# Side-chain changes in a minibinder against deoxyribose-phosphate aldolase

A tryptophan on a helix of the target, a bacterial deoxyribose-phosphate aldolase, offered its broad ring as a packing surface for a 64-residue minibinder.

Target sequence: MRDELAKYIEHTLLLPQAVESDYERLCREALEYEFHGVCVPPSRVRLACSILDGSDVRVVTVVGFPLGFQTTAAKVFEAENALAEGAQELDLVINIGLLKEGLWTAVEQEISSIVRAAERAADSGEESPVIKVIIETCYLTDKEKSTAAQIIHAAGADFVKTSTGFGPQGASVEDVALLHETVRGELRIKAAGGIRTRDHAMALVKAGAVRLGTSRGPDLIK

Starting binder: METDLEKFVRIVREQRAANKAYARSQGLKHGLPDEEWRAAYRRYYATLRAHGLFDEKYAYIFDD

Computed backbone of the complex, before any changes:
Amino acid sequence: MRDELAKYIEHTLLLPQAVESDYERLCREALEYEFHGVCVPPSRVRLACSILDGSDVRVVTVVGFPLGFQTTAAKVFEAENALAEGAQELDLVINIGLLKEGLWTAVEQEISSIVRAAERAADSGEESPVIKVIIETCYLTDKEKSTAAQIIHAAGADFVKTSTGFGPQGASVEDVALLHETVRGELRIKAAGGIRTRDHAMALVKAGAVRLGTSRGPDLIK
Amino acid sequence: METDLEKFVRIVREQRAANKAYARSQGLKHGLPDEEWRAAYRRYYATLRAHGLFDEKYAYIFDD
Repeated sequence: MRDELAKYIEHTLLLPQAVESDYERLCREALEYEFHGVCVPPSRVRLACSILDGSDVRVVTVVGFPLGFQTTAAKVFEAENALAEGAQELDLVINIGLLKEGLWTAVEQEISSIVRAAERAADSGEESPVIKVIIETCYLTDKEKSTAAQIIHAAGADFVKTSTGFGPQGASVEDVALLHETVRGELRIKAAGGIRTRDHAMALVKAGAVRLGTSRGPDLIK
Repeated sequence: METDLEKFVRIVREQRAANKAYARSQGLKHGLPDEEWRAAYRRYYATLRAHGLFDEKYAYIFDD
């Protein structure tokens, strides 16, 4: 019997020292528990797609990860390449510095460029690949979090995502609740970073998250 | 009263919707070609500039 939480989980492995067998195990666990997807580095997208071929488990990768300070052109190239290799969802890191400077046009243009890459990659009659934008809430004020979410929605992305998992702090119920209040259902929310217990995961879902990024997927099911 | 952020968001959404409607009317299932997309973005930035919402640091993005 599939646990209700499983449909929220993107089972994640982004550690730099991880090897092929670790990704094989990640994918097998996602199949066993029927998680929504796996999240892997761009260099492992083809491997994950091969293992998961024919299943409903989605392949997610990252763009501009984890610091977000790559140029727009570099992020667009990463996105296009990842989509060409079979990624179905992309977790893009916002340019945090430009957001904190209040440079709304620059932030919007970058996100729109990635959204455009996804729209162009879609086969005729199929939905575009999903775009999630990581804002790294640990570096932002509440006003900056709300501003980012509104810009992300306006640019046509599908989700705001709280955290990379590489910052000093990860997901919090308070941040998810703030984002949920700001977007009021018009933009979906992914929580990530430090989600290690079922109680924490359930609290984040109750606060408004509809996706969870975690390396501890099987632990949350028990 | 509409804040600057709310005005920015509205203009962006209106331009995005207009671009999609135009692309659909032309049978462009994958959105605008590169030249038309850049031209649409220049018009969008001109609109933001008229409302005092464009950061001139990024004017060069659309230079040839």

That tryptophan, W104, lay against the binder's first helix. The binder's second helix ran past target residues T105, E108, S112 and R116, and the loop after it reached the target's L103. All structures and binding effects described here were computed, and none was measured in a laboratory.

Each trial changed the parent sequence, meaning the best binder up to that point, and was compared with it.

## Trial 1: D to E at position 34

The binder's D34, in the second helix, formed a salt bridge with the target's R116. As for lengthening it to glutamate, the binder ended up with about the same predicted binding.

E34 kept the salt bridge, suggesting that the flexible arginine could accommodate either length of acid. The parent sequence stayed as it was.

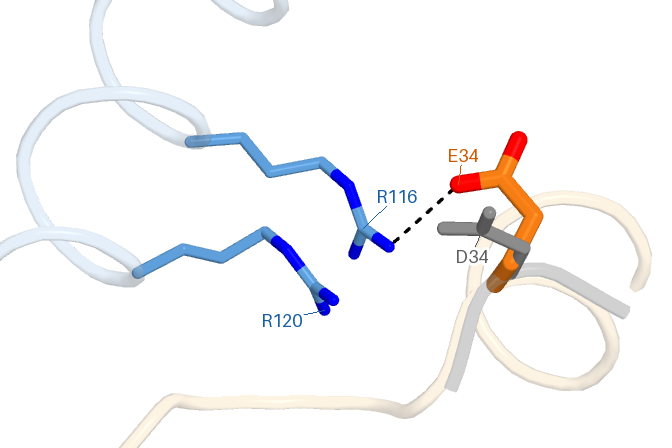
D to E at position 34, with the old side chain in gray, the new one in orange and target residues R116 and R120 in blue. Here and below, any dashes link polar atoms that lie close in one sampled model; only those that persist from model to model count as bonds in the text.

## Trial 2: A to V at position 59

A59, in the loop after the binder's second helix, had no steady contact with the target. Provided valine was present, the binder's modelled hold tightened greatly.

V59 rested against the target's T105 and A106. Beside it, binder Y58 gained contact with target L98, and the backbone of binder Y60 hydrogen-bonded to target Q109. The two extra methyl groups probably filled a gap and settled the surrounding loop. This variant became the parent sequence.

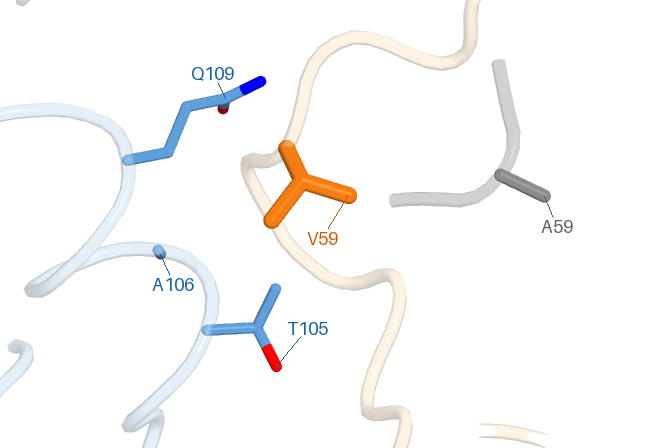
A to V at position 59, with the old binder laid onto the new pose beside target residues T105, A106 and Q109.

## Trial 3: V to E at position 12 and Y to F at position 44

In the binder's first helix, V12 touched the target's E108 and A154, while Y44 in the second helix lay against E108 and hydrogen-bonded to it. Basically, the pair pushed predicted binding sharply downward.

E12 kept valine's neighbors but brought a negative charge close to E108, and F44 kept its packing without the hydrogen bond. The binder's R16 also traded its salt bridge with target E119 for new hydrogen bonds. Charge repulsion was a likely cause, although neither change was tested alone. Both were dropped.

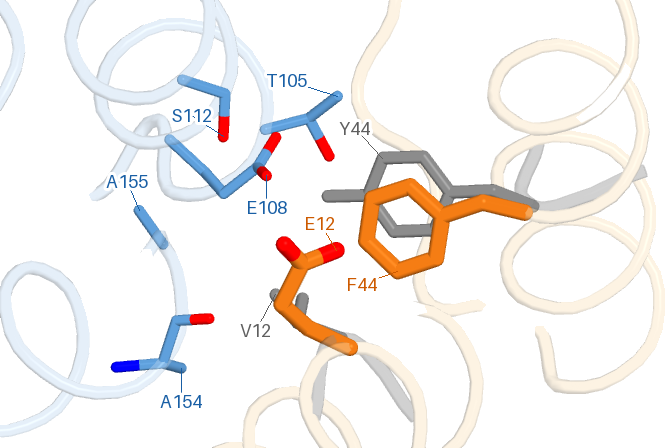
V to E at position 12 and Y to F at position 44, near target residues E108, S112 and A154.

## Trial 4: R to F at position 16 and D to L at position 55

R16, in the binder's first helix, formed a salt bridge with target E119 and touched A155 and G156. The binder's loop residue D55 met target L103. With both replaced, the binder ended up binding far worse in the prediction.

The pose shifted, leaving F16 against the target's S112 and A155 and L55 still against L103. Phenylalanine cannot pair with an acid, so the lost salt bridge may have mattered, though L55 could have contributed. Neither change was kept.

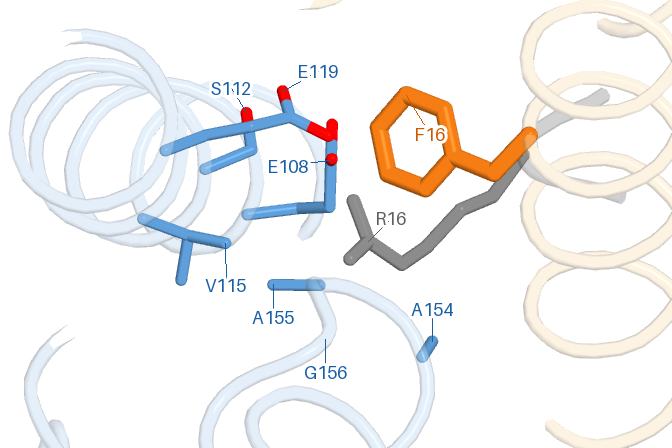
R to F at position 16, among target residues including S112, E119, A155 and G156.

## Trial 5: H to G at position 30

H30, in the loop between the binder's helices, hydrogen-bonded to the backbone of target A122 and leaned on D123. With glycine present, the binder's predicted grip held roughly steady.

G30 only grazed the target's E119, R120 and A122, and binder Y41 and Y45 lost contacts with target Q109. The histidine's interactions apparently added little. The parent sequence was retained.

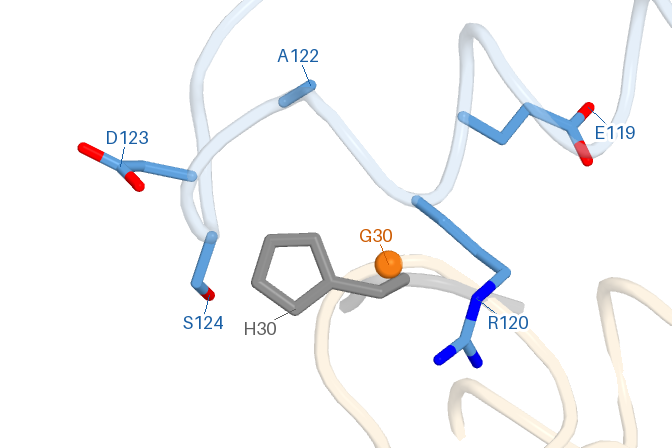
H to G at position 30, near target residues E119, R120, A122 and D123.

## Trial 6: F to N at position 8 and Y to W at position 60

F8, in the binder's first helix, nestled among the target's W104, T105 and E108. The binder's loop residue Y60 touched target T72 and Q109, with a backbone hydrogen bond to the latter. In short, these changes drove computed binding steeply downward.

The variant could not be placed reliably on the target, so its contacts were unknown. Replacing a ring beside W104 with a small polar group was a plausible cause, but the bulkier W60 could not be ruled out. Both changes were discarded.

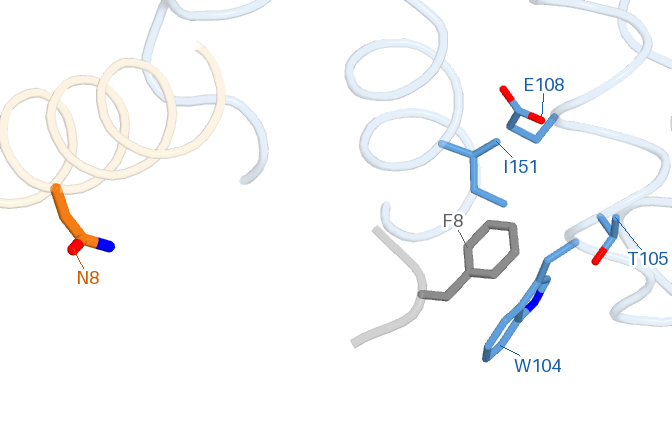
F to N at position 8, with the variant laid onto the earlier design's pose beside target residues W104, T105, E108 and I151.

## Trial 7: D to I at position 34 and Y to R at position 44

On the binder's second helix, D34 paired with target R116, and Y44 touched and hydrogen-bonded to target E108. As for this combination, the binder was predicted to bind about as well as before.

I34 lay against R116 with no charge to offer, while R44 formed a salt bridge with E108. One salt bridge may have offset the loss of the other, or neither may have counted for much. The pair was not carried forward.

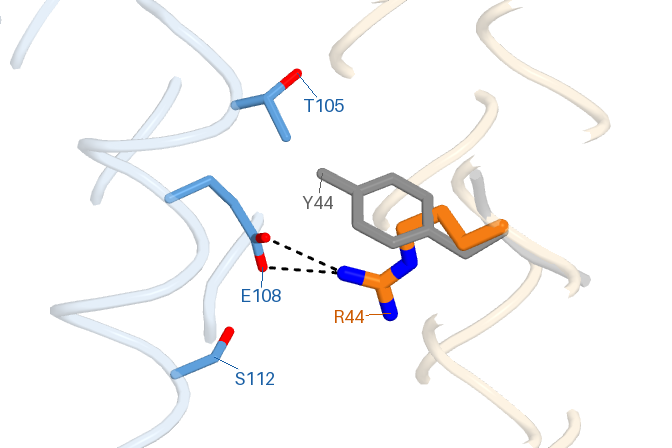
Y to R at position 44, with target residues T105, E108 and S112.

## Trial 8: Y to L at position 22 and Y to L at position 44

Y22, in the binder's first helix, made no lasting target contact, whereas Y44 offered its ring and hydroxyl to target E108. Provided both leucines were present, the modelled hold on the target tightened.

L22 still had no steady partner, and L44 merely brushed E108. Binder R13 gained contact with target H153, and binder H30 moved its hydrogen bond from the backbone of target A122 to that of D123. These contacts did not readily explain the gain, and neither leucine could be credited alone. Both joined V59 in the parent sequence.

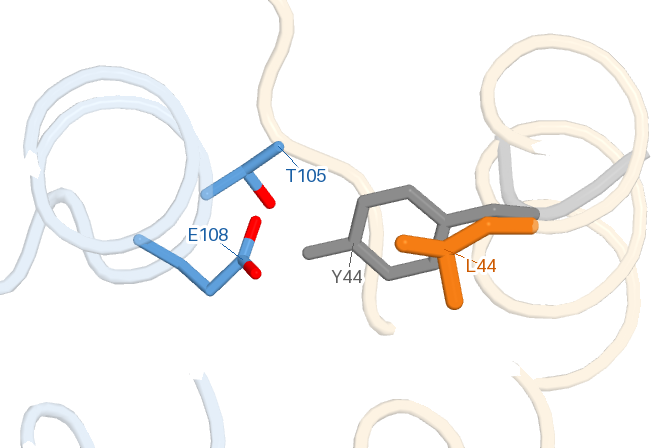
Y to L at position 44, beside target residues T105 and E108.

## Trial 9: Y to Q at position 45 and L to H at position 53

Y45, in the binder's second helix, rested on target T105 and hydrogen-bonded to Q109. The binder's loop residue L53 only skimmed T105. Basically, the two changes pushed expected binding downward.

Neither Q45 nor H53 kept a steady target contact, and binder Y41 lost its hydrogen bond to target S112. Losing the ring at position 45 seemed the simpler explanation, although H53 might have disturbed the loop. The parent sequence stood.

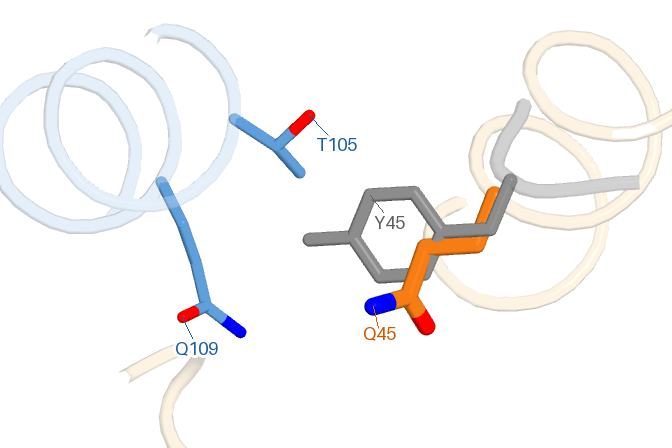
Y to Q at position 45, with target residues T105 and Q109.

## Trial 10: L to P at position 53

The binder's L53 made only glancing contact with target T105. As for proline in its place, the binder ended up with far weaker predicted binding.

P53 had no regular partner on the target. Contacts shifted elsewhere, with binder H30 and Y45 losing hydrogen bonds while binder K20 gained a salt bridge to target E119. Proline restricts the backbone and lacks an amide hydrogen, so it may have distorted the loop leading to V59. It was not kept.

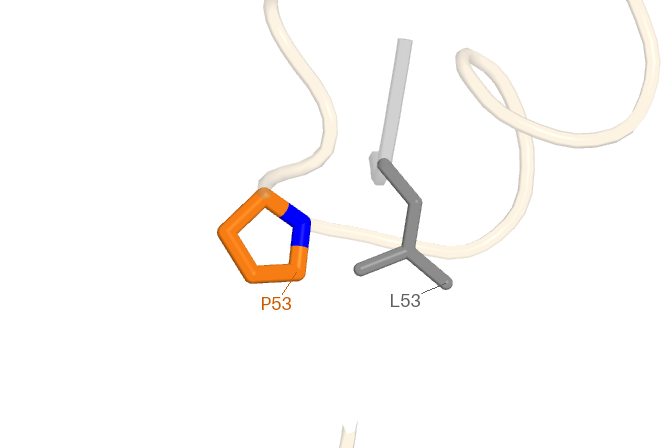
L to P at position 53, with no target residue close enough to be drawn.

## Trial 11: F to V at position 8

The ring of the binder's F8 spanned the target's W104, T105 and E108. Once valine was present, the computed hold loosened greatly.

V8 reached only W104. Because valine is also nonpolar, this single change suggested that the position needed size and reach as well as hydrophobicity. Valine's poorer fit to helices may have added to the cost. F8 remained.

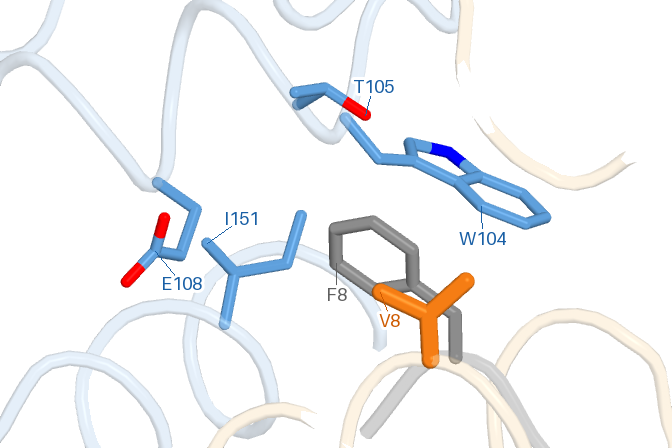
F to V at position 8, among target residues W104, T105, E108 and I151.

## Trial 12: L to N at position 5

L5, early in the binder's first helix, sat against the target's W104 and T147. In essence, asparagine moved predicted binding downward.

N5 touched both residues and added a hydrogen bond to target Q150. An amide must give up bonds to water when it enters an interface, so the new bond probably failed to repay the loss of leucine's nonpolar surface. L5 was retained.

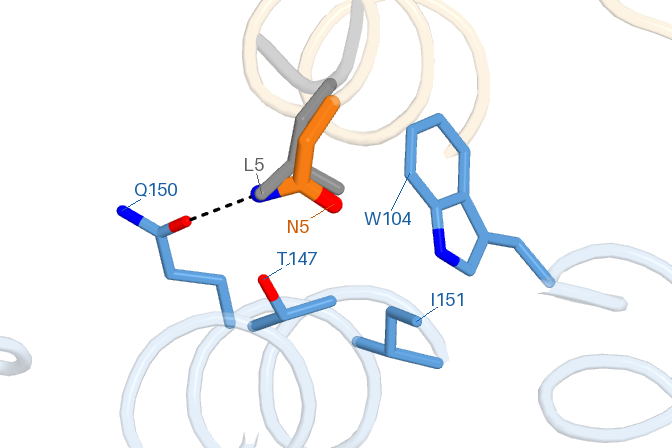
L to N at position 5, with target residues W104, T147, Q150 and I151.

## Trial 13: Y to H at position 41

Y41, in the binder's second helix, lay against target E108 and hydrogen-bonded to both E108 and S112. With histidine there, the binder ended up with much the same modelled affinity.

H41 kept only the bond to S112, while binder W37 gained contact with target S112 and S113. That extra packing may have made up for the smaller ring. The parent sequence kept Y41.

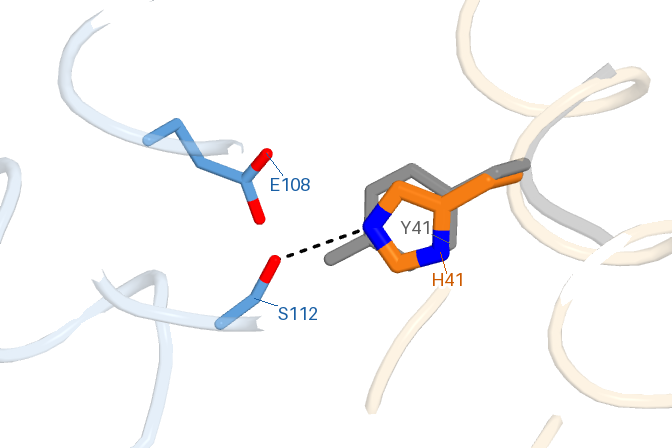
Y to H at position 41, beside target residues E108 and S112.

## Trial 14: V to L at position 9 and Y to R at position 45

V9, in the binder's first helix, touched target Q150, and binder Y45 engaged target T105 and Q109. Provided both changes were present, the binder's hold was predicted to loosen.

L9 additionally reached target I151, while R45 kept the hydrogen bond to Q109 but left T105. As in trial 9, binder Y41 lost its bond to target S112. The resemblance suggested a role for the ring of Y45, though crowding by L9 remained possible. Neither change was adopted.

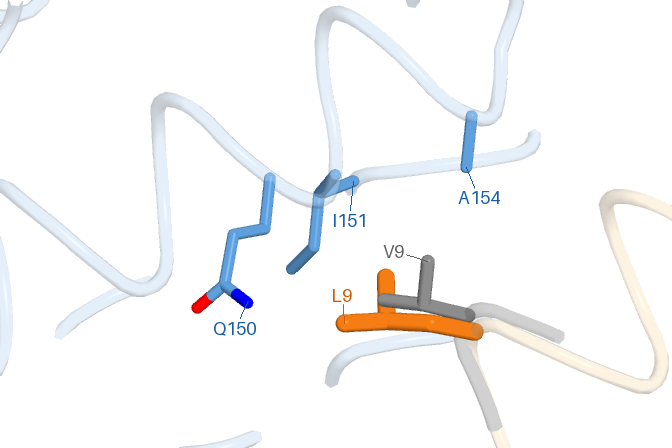
V to L at position 9, with target residues Q150, I151 and A154.

## Trial 15: H to G at position 30

In the parent sequence, now carrying L22 and L44, H30 touched the target's E119 and A122 and hydrogen-bonded to the backbone of D123. Basically, glycine left computed binding about where it was.

G30 hydrogen-bonded to D123 through its own backbone, and binder Y41 lost its packing against target E108. As in trial 5, the histidine side chain appeared dispensable. The change was not carried forward.

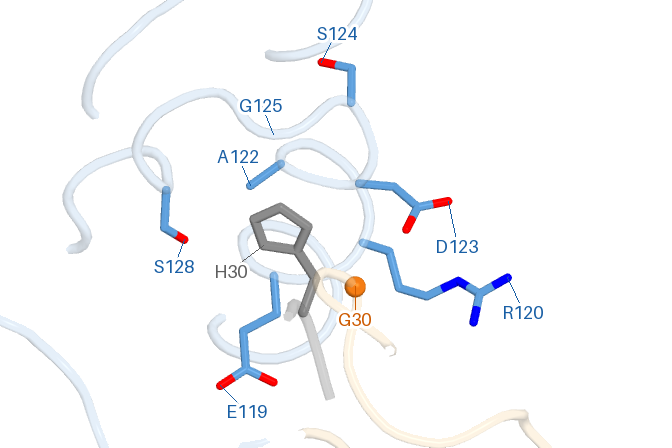
H to G at position 30, near target residues including E119, A122, D123 and S124.

## The final design

The best design overall came from trial 8 and combined Y to L at position 22, Y to L at position 44 and A to V at position 59. It was predicted to bind far better than the start, with a confidently modelled interface.

Final binder: METDLEKFVRIVREQRAANKALARSQGLKHGLPDEEWRAAYRRLYATLRAHGLFDEKYVYIFDD

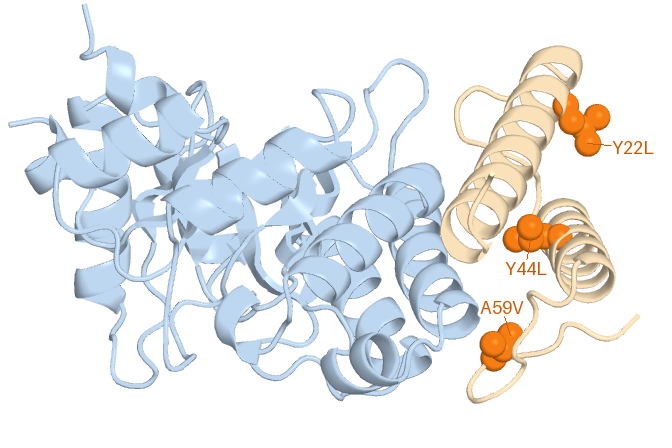
The whole final complex, with the target in pale blue, the binder in pale orange and the side chains that differ from the start as orange spheres.

## What this target wanted from a binder

The predictions favored nonpolar packing around the target's W104, T105 and A106. The clearest evidence came from single changes, which supported a large ring at binder position 8, leucine at 5 and valine at 59.

Paired changes gave less certain support to a small uncharged side chain at binder position 12 near target E108, arginine at 16 facing target E119, and tyrosine at 45 over target T105. Leucines at binder positions 22 and 44 were favored together, while positions 30, 34 and 41 tolerated the replacements tried.

The predictions argued against shrinking the binder's F8, placing a polar side chain against the target's W104, putting proline at binder position 53 and, more tentatively, bringing an acid close to the target's E108.